An arginine in a target loop, a few residues ahead of a neighbouring phenylalanine and tryptophan, was the landmark of this site. The target was an acyl-CoA-binding domain-containing protein 5-like sequence from Eumetazoa, and the binder was an antibody Fv. Nothing was measured; all structures and binding outcomes were computed.

Target: MPNLLSHPGSFQPTNEMMLKFYGFYKQATEGPCKLSRPGFWDPIGRYKWDAWSSLGDMTKEEAMIAYVEEIKKFIYLVDLVYL

Starting design: VH: EVKLEESGGGLVQPGGSMKLSCAASGFTSAMEYIDWVRQSPEKGLEWVAEIYNSPFSSAIHYAESVKGRFTVSRDDSKSSVYLQMNSLRAEDTGIYYCSGMDFLYWGQGTLVTVSA VL: QVVLTQSPGIMSASPGEKVTITCSASSSLDYIYWFQQKPGTSPKLWIYSTSKLLSGVPARFRGSGSGTSYSLTISRMEAEDAATYYCQQFDSYPFTFGGGTKLEIK

Here is the predicted structure of the unmutated complex.
Amino acid sequence: MPNLLSHPGSFQPTNEMMLKFYGFYKQATEGPCKLSRPGFWDPIGRYKWDAWSSLGDMTKEEAMIAYVEEIKKFIYLVDLVYL
Amino acid sequence: EVKLEESGGGLVQPGGSMKLSCAASGFTSAMEYIDWVRQSPEKGLEWVAEIYNSPFSSAIHYAESVKGRFTVSRDDSKSSVYLQMNSLRAEDTGIYYCSGMDFLYWGQGTLVTVSA
Amino acid sequence: QVVLTQSPGIMSASPGEKVTITCSASSSLDYIYWFQQKPGTSPKLWIYSTSKLLSGVPARFRGSGSGTSYSLTISRMEAEDAATYYCQQFDSYPFTFGGGTKLEIK
């Protein structure tokens, strides 16, 4: 497959990366997770909850830094694939 | 079909140790959460511990009353979860259940009696 | 930790009678579970997400509530409904249970 077809606009983060972005973003904007753990009927919600709640007492500032650093890792990965 | 079966209970003296097993079938490892719950006439149902595994974390949580004395572990090759109980006390007496998928599935329970 | 207080601890009801049992929480919850347990058996999940009946649970059962106050209602008591009922919370570890309500048939 040509490298141009893997252009950043078509390259997508993995589900794991998307959930990391979500967790850091929620922690940065709302602080530690205060939601009840979703149950068996909502497995996607459980993954989201876990991504956020696993950050524990990480401060909003620390979470914003982690969010930016995680996005930078994704951008760097995309650059490596297309070069 | 998900099935859970506890084993390893019995009589033990205070200060003793015992290891319980929870054998599971029909579980998918990515979404499996196993909780230990015990039951006694005096305390009713009491959550004891959870072993949790997801794409983001592997975590084990304990009730304060058992922290430092009980250890949960898992062996995926045997589809089993274990509860190692040390420094047992009379108040640890009860029927021990393993439960899965957020308390949707329960085993039959195994009796642990801590008595001199 | 979150304390769940069930009321009453024990009650009797005649066939056809409406039954209501309650579960009060020490802090606001998003949802609860209800379990049914008969002597000599393990607990069975009965109502999840406050109000949703597990498959196979008779339609005469209803769960309701929000915040700190929840209830399980049986519109018309039947002999097979005699059991002990427990509520459980998932707001925070430890995932505590209520003390139980023993429901007997007259």
């Amino acid at each position: 497959m040509p490298n141009l077809l893997s252009h950043p606009g078509s390259f997508q983060p993995t589900n794991e990366m998307m959930l990391k972005f979500y967790g850091f973003y929620k922690q940065a904007t709302e602080g530690p997770c205060k939601l009840s753990r979703p149950g068996f009927w909502d497995p996607i919600g459980r993954y989201k909850w876990d991504a956020w709640s696993s950050l524990g007492d990480m401060t909003k500032e620390e979470a914003m830094i982690a969010y930016v650093e995680e996005i930078k890792k994704f951008i760097y990965l995309v650059d490596l694939v297309y070069l | 079909e998900v099935k859970l079966e506890e084993s390893g209970g019995g009589l033990v003296q205070p200060g003793g140790s015992m290891k319980l097993s929870c054998a599971a079938s029909g579980f998918t490892s990515a979404m499996e959460y196993i909780d230990w719950v015990r039951q006694s006439p005096e305390k009713g149902l009491e959550w004891v511990a959870e072993i949790y595994n997801s794409p983001f974390s592997s975590a084990i949580h304990y009730a304060e009353s058992v922290k430092g004395r009980f250890t949960v572990s898992r062996d995926d090759s045997k589809s089993s979860v274990y509860l190692q109980m040390n420094s047992l006390r009379a108040e640890d007496t009860g029927i021990y259940y393993c439960s899965g998928m957020d308390f949707l599935y329960w085993g039959q329970g195994t009796l642990v009696t801590v008595s001199a | 930790q979150v304390v769940l207080t069930q009321s009453p601890g024990i009650m009797s009801a005649s066939p056809g009678e409406k039954v209501t049992i309650t579960c009060s929480a020490s802090s606001s919850l998003d949802y609860i579970y209800w379990f049914q347990q008969k002597p000599g058996t393990s607990p069975k999940l009965w109502i999840y997400s406050t109000s949703k009946l597990l498959s196979g649970v008779p339609a005469r059962f209803r769960g309701s509530g929000s915040g700190t106050s929840y209830s399980l209602t049986i519109s018309r008591m039947e002999a097979e409904d005699a059991a002990t009922y427990y509520c459980q919370q998932f707001d925070s570890y430890p995932f505590t249970f209520g003390g139980g309500t023993k429901l007997e048939i007259k």

Numbering runs sequentially along each chain, not by an antibody scheme. Binder residues carry VH or VL, and the rest belong to the target.

In the starting model, Arg37 formed salt bridges with VH Glu50 and VH Asp102, the latter also pairing with Arg46. Phe40 and Trp41 lay against a largely hydrophobic surface that included VL Tyr33 and VL Tyr48. CDR-H2 reached the helices around Leu19, Tyr47 and Asp50.

The first mutant combined VH tyrosine 52 to serine, serine 57 to arginine and aspartate 102 to threonine with VL phenylalanine 90 to aspartate. With these installed, it was predicted to be a far inferior binder. No reliable pose emerged. Threonine could not replace the charge that VH Asp102 offered both arginines, a plausible cost that was not tested alone.

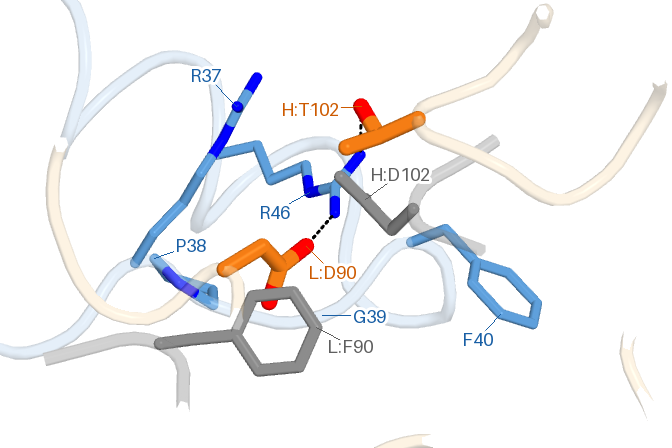
VH aspartate 102 to threonine and VL phenylalanine 90 to aspartate near Arg37, Phe40 and Arg46, with old side chains gray, new ones orange and target residues blue. Here and below, any dashes link polar atoms that lie close in one sampled model; the text follows the consensus of the predictions, so the two can differ.

Next came VH tyrosine 33 to alanine and leucine 104 to tyrosine, with VL tyrosine 31 to serine and tyrosine 48 to valine. Predicted binding was greatly weakened relative to the start. The placement was uncertain, but the rings removed had covered Arg46, Phe40 and Trp41, and small replacements probably left gaps.

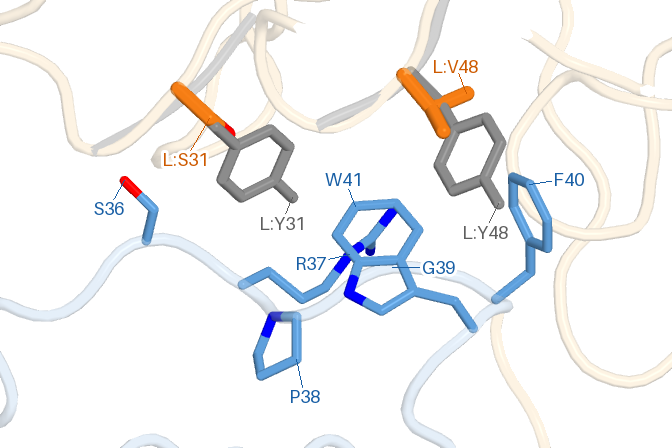
VL tyrosine 31 to serine and tyrosine 48 to valine, overlaid on the earlier pose beside Arg37, Phe40 and Trp41.

With VL serine 49 to isoleucine, the modelled hold on the target tightened. Both side chains touched Trp41 from CDR-L2, but isoleucine presumably offered the indole more nonpolar surface. Elsewhere, VH Glu50 gained a salt bridge to Arg46, VH Tyr52 lost its hydrogen bond to Asp50, and VL Tyr33 left Phe40. This mutant became the working design.

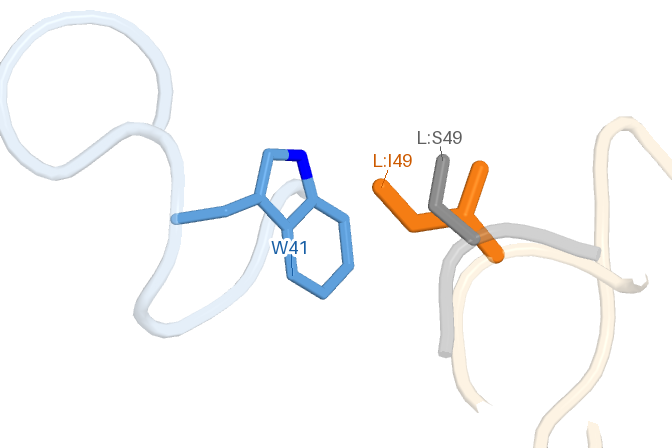
VL serine 49 to isoleucine beside Trp41.

Carrying VH tyrosine 52 to serine and leucine 104 to tyrosine, plus VL tyrosine 31 to asparagine and tyrosine 93 to tryptophan, the next mutant was computed to be a much poorer binder. It could not be placed with confidence. Both VL tyrosines had hydrogen-bonded to Arg37, so that anchorage may have suffered.

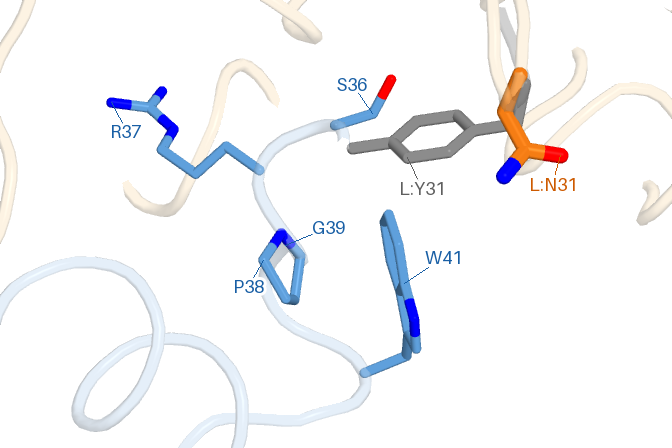
VL tyrosine 31 to asparagine, overlaid on the earlier pose near Ser36, Arg37 and Trp41.

For VL aspartate 30 to isoleucine, tyrosine 48 to tryptophan, isoleucine 49 to alanine and aspartate 91 to serine, the prediction was much weaker binding than the working design. The new contacts were unresolved. An isoleucine side chain could not hydrogen-bond to Ser36 as VL Asp30 had, and alanine offered Trp41 little surface.

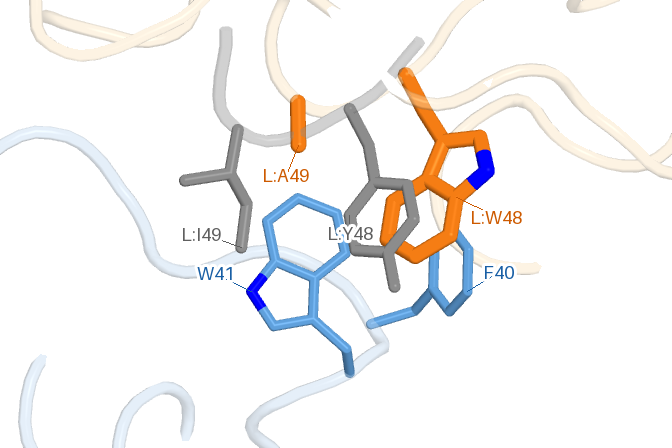
VL tyrosine 48 to tryptophan and isoleucine 49 to alanine beside Phe40 and Trp41.

With VH tyrosine 33 to phenylalanine, phenylalanine 56 to leucine and aspartate 102 to tyrosine, plus VL aspartate 91 to threonine, the predicted hold loosened sharply. No dependable pose was found. A bulky neutral ring replacing the acid that paired with Arg37 and Arg46 was one likely problem.

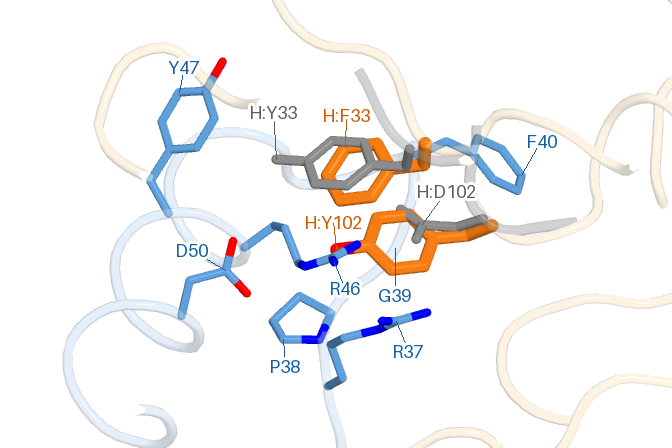
VH aspartate 102 to tyrosine and tyrosine 33 to phenylalanine, overlaid on the earlier pose near Arg37, Arg46 and Asp50.

Installing VH glutamate 32 to tyrosine and serine 54 to threonine, with VL isoleucine 49 to serine and aspartate 91 to glutamate, gave an inferior predicted binder. The longer VL Glu91 hydrogen-bonded to Ser36, while VL Asp30 lost its bond to that residue's backbone. Both VH positions stayed near Tyr47. Giving up the isoleucine at Trp41 may have contributed to the decline.

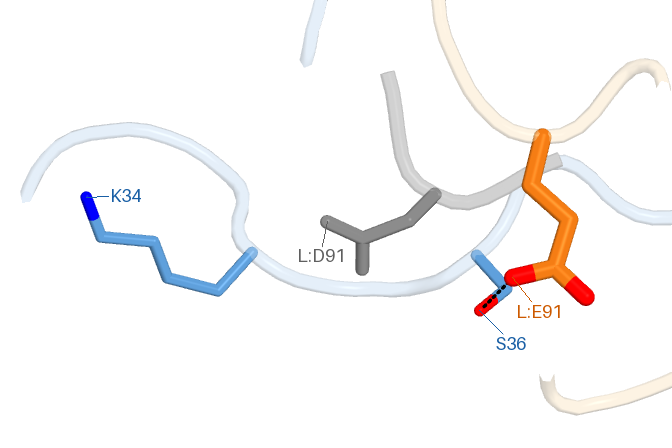
VL aspartate 91 to glutamate near Lys34 and Ser36.

The next edits were VH isoleucine 34 to valine, serine 54 to threonine and serine 57 to glycine, with VL leucine 54 to alanine. Predicted binding was greatly improved relative to the working design. VH Thr54 rested on Asp50 and Ser54, whereas the serine it replaced had met Tyr47. VH Pro55 moved from Tyr47 to Leu19 and Lys20, and VH Glu32 took up Tyr47. The other new residues made no lasting target contact, though the flexible glycine may have let CDR-H2 resettle. No edit could be credited alone, and all four were carried forward.

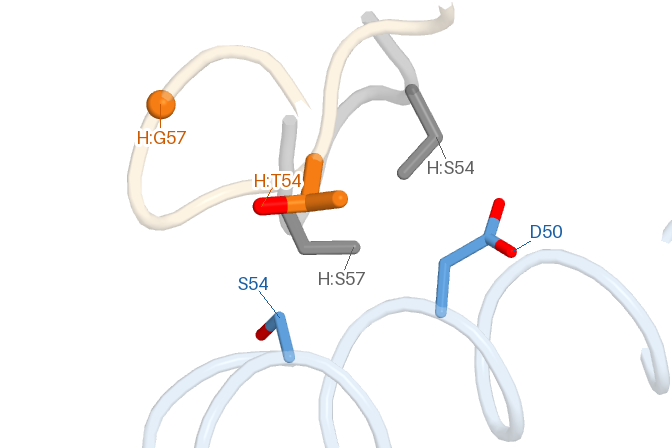
VH serine 54 to threonine and serine 57 to glycine near Asp50 and Ser54, with the old binder overlaid on the new pose.

With VH methionine 101 to aspartate, the computed hold became much looser. The CDR-H3 methionine had only grazed Phe40, and the aspartate gained a salt bridge to Arg46, so the contacts did not explain the result. Burying another acid beside VH Asp102 may have cost more than the pairing returned.

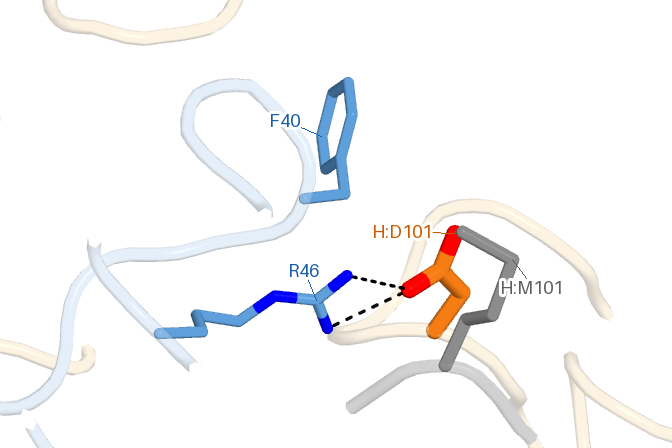
VH methionine 101 to aspartate near Phe40 and Arg46.

With VH glutamate 50 to tyrosine and tyrosine 52 to asparagine, plus VL tyrosine 33 to tryptophan and isoleucine 49 to valine, the Fv was expected to be a far worse binder. Its pose was unreliable. The edits removed an acidic partner of Arg37 and the ring against Asp50, while reshaping the surface that met Trp41.

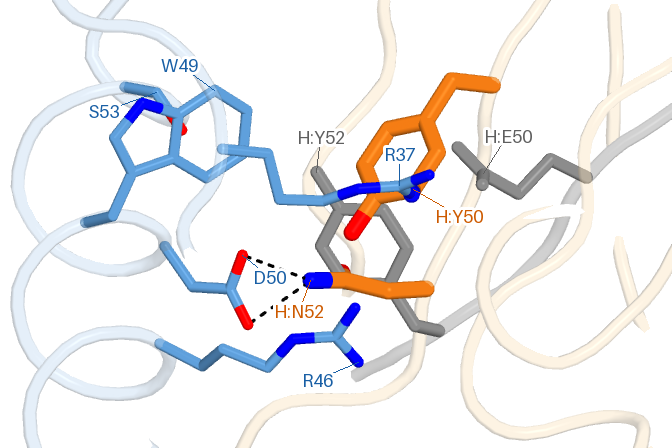
VH tyrosine 52 to asparagine and glutamate 50 to tyrosine near Arg37, Arg46 and Asp50.

For VH tyrosine 52 to histidine alone, modelled binding fell far below the working design. Tyrosine had leaned on Asp50, which the smaller ring scarcely reached. VH Thr54 also slipped from Asp50 and Ser54 to Tyr47, suggesting that the tyrosine helped position CDR-H2 on the helix.

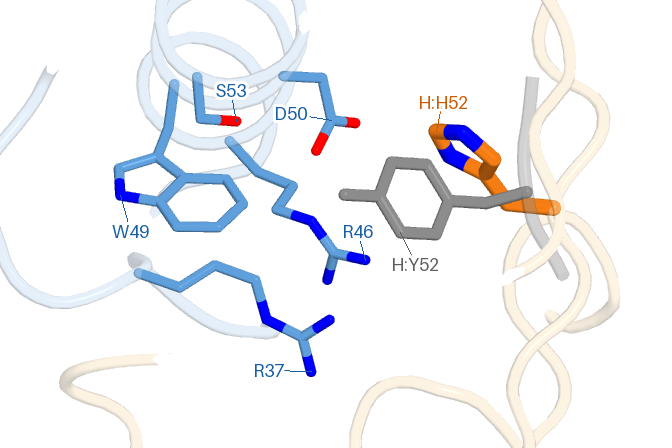
VH tyrosine 52 to histidine near Trp49, Asp50 and Ser53.

With VL phenylalanine 95 to tyrosine, the predicted grip slackened greatly. The CDR-L3 ring stayed against Arg37 and added a hydrogen bond to it, while VH Tyr33 replaced VH Thr54 in packing against Asp50. These contacts gave no clear reason for the loss; perhaps the hydroxyl was costly to bury.

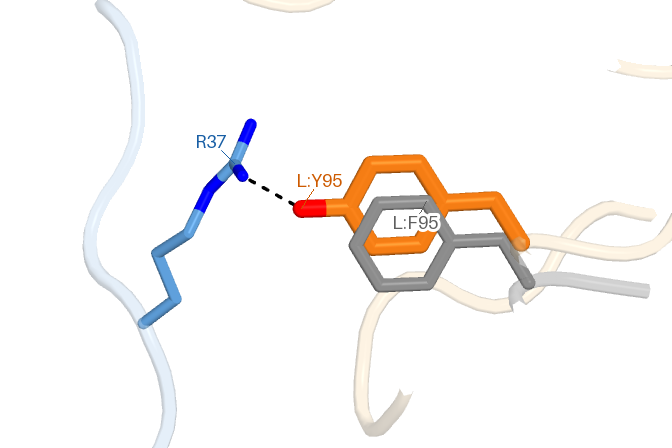
VL phenylalanine 95 to tyrosine beside Arg37.

A mutant with VH glutamate 32 to phenylalanine, tyrosine 52 to arginine and threonine 54 to arginine, plus VL isoleucine 49 to valine, was predicted to be far inferior. No trustworthy complex resulted. Phenylalanine could not keep the hydrogen bond from VH Glu32 to Tyr47, and the added positive charges may have been repelled by Arg37 and Arg46.

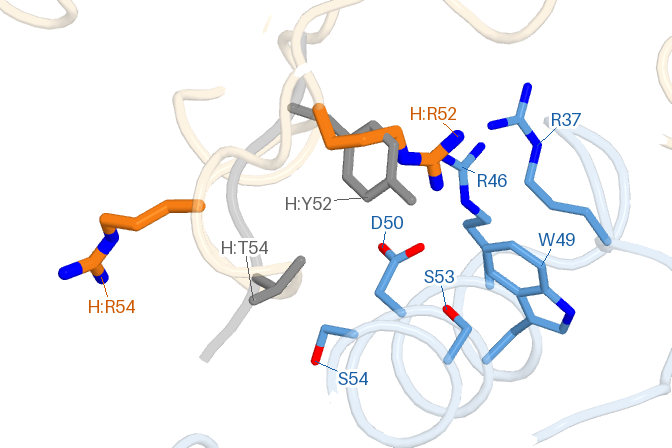
VH tyrosine 52 to arginine and threonine 54 to arginine, overlaid on the earlier pose near Arg37, Arg46 and Asp50.

Then came VH tyrosine 33 to tryptophan and threonine 54 to serine, with VL tyrosine 31 to aspartate and isoleucine 49 to serine. Computed binding was much weakened relative to the working design. VH Trp33 kept the contacts with Arg46 and Asp50 and added Phe40, but VL Asp31 hardly reached Trp41, and VL Tyr93 lost its bond to Arg37. Thinner cover on Trp41 plausibly contributed.

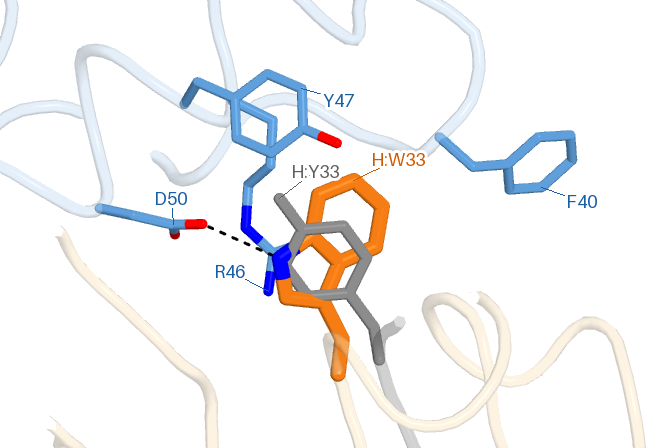
VH tyrosine 33 to tryptophan near Phe40, Arg46 and Asp50.

With VH tyrosine 33 to phenylalanine and tyrosine 52 to arginine, plus VL tyrosine 33 to valine and isoleucine 49 to leucine, the modelled hold loosened severely. VH Arg52 formed a salt bridge with Asp50 but sat close to Arg37 and Arg46, where repulsion may have offset it. VH Phe33 lacked the hydroxyl that had bonded to Asp50, and VL Val33 nearly lost Trp41.

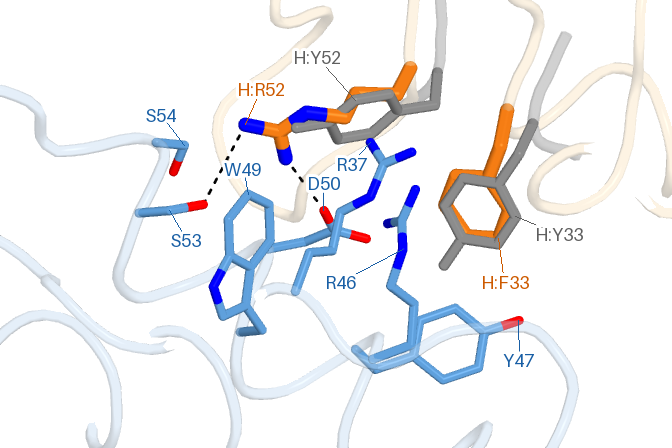
VH tyrosine 52 to arginine and tyrosine 33 to phenylalanine near Arg37, Arg46 and Asp50.

Installing VH valine 34 to isoleucine and threonine 54 to serine, with VL isoleucine 49 to serine and tyrosine 93 to phenylalanine, produced a much poorer predicted binder. Three edits restored starting residues. VL Phe93 met Trp49 instead of hydrogen-bonding to Arg37, and VH Asp102 also lost its bridge to that arginine, so the reversions could not be blamed alone.

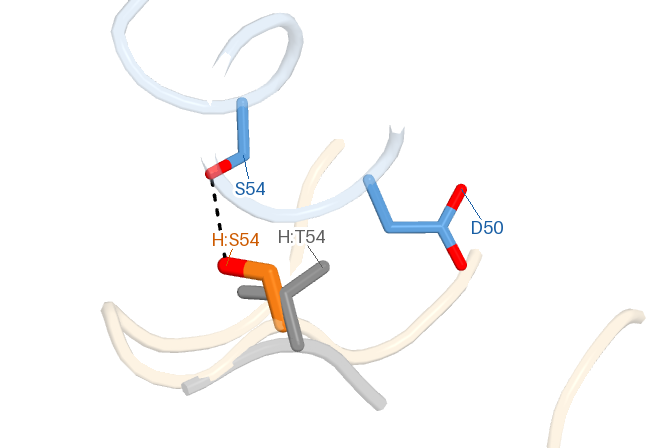
VH threonine 54 to serine beside Asp50 and Ser54.

For VH proline 55 to histidine, aspartate 102 to glutamate and leucine 104 to phenylalanine, with VL phenylalanine 95 to glutamine, predicted binding dropped far below the working design. The geometry remained uncertain. VH Pro55 had nestled against Leu19, Lys20 and Ala51, where histidine may have fitted badly, and glutamate kept the charge facing the arginines but changed its reach.

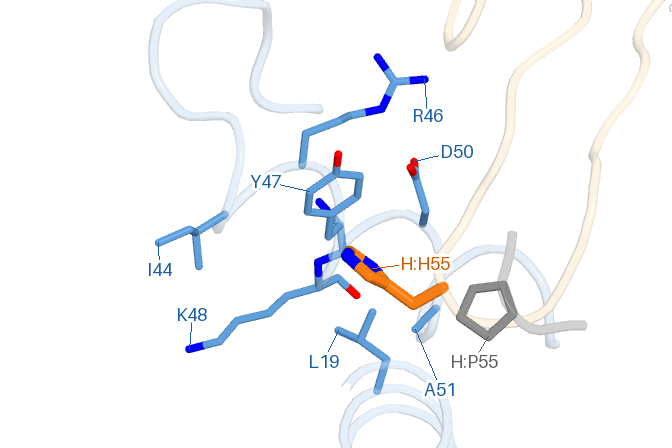
VH proline 55 to histidine, overlaid on the earlier pose near Leu19, Tyr47 and Ala51.

The best design overall carried VH Val34, VH Thr54, VH Gly57, VL Ile49 and VL Ala54. It was predicted to bind far better than the start, with moderate confidence in its interface.

Final design: VH: EVKLEESGGGLVQPGGSMKLSCAASGFTSAMEYVDWVRQSPEKGLEWVAEIYNTPFGSAIHYAESVKGRFTVSRDDSKSSVYLQMNSLRAEDTGIYYCSGMDFLYWGQGTLVTVSA VL: QVVLTQSPGIMSASPGEKVTITCSASSSLDYIYWFQQKPGTSPKLWIYITSKLASGVPARFRGSGSGTSYSLTISRMEAEDAATYYCQQFDSYPFTFGGGTKLEIK

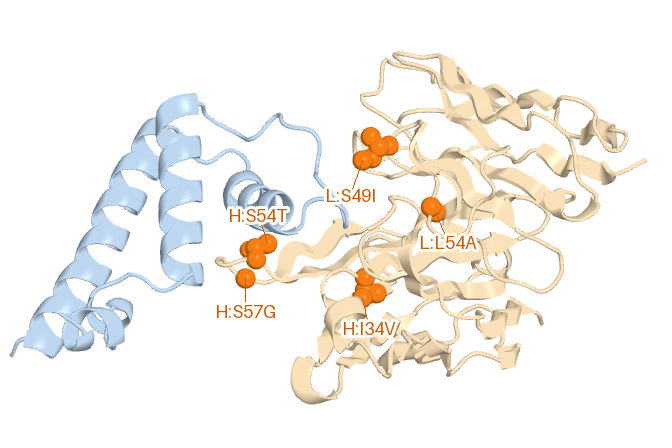
The final complex, with the target pale blue, the binder pale orange and side chains that differ from the start as orange spheres.

The predictions favored acids at VH 50 and 102 facing the target's arginines, with VL Tyr31 and VL Tyr93 hydrogen-bonding to Arg37 and VL Phe95 lying against it. Phe40 and Trp41 suited hydrophobic cover from VH Leu104, VL Leu45, VL Tyr33, VL Tyr48 and VL Ile49, the last being the only gain traced to a single edit. On the helices, the preferred arrangement placed VH Tyr33, VH Tyr52 and VH Thr54 at Asp50, with VH Pro55 and VH Phe56 around Lys20 and Ala51.

Single edits argued against aspartate at VH 101, histidine at VH 52 and tyrosine at VL 95. Combined edits argued, less directly, against arginines in CDR-H2 and against shrinking the aromatic residues around Trp41. The predictions favored preserving the existing charge pairs and close packing over simply adding a salt bridge or hydrogen bond.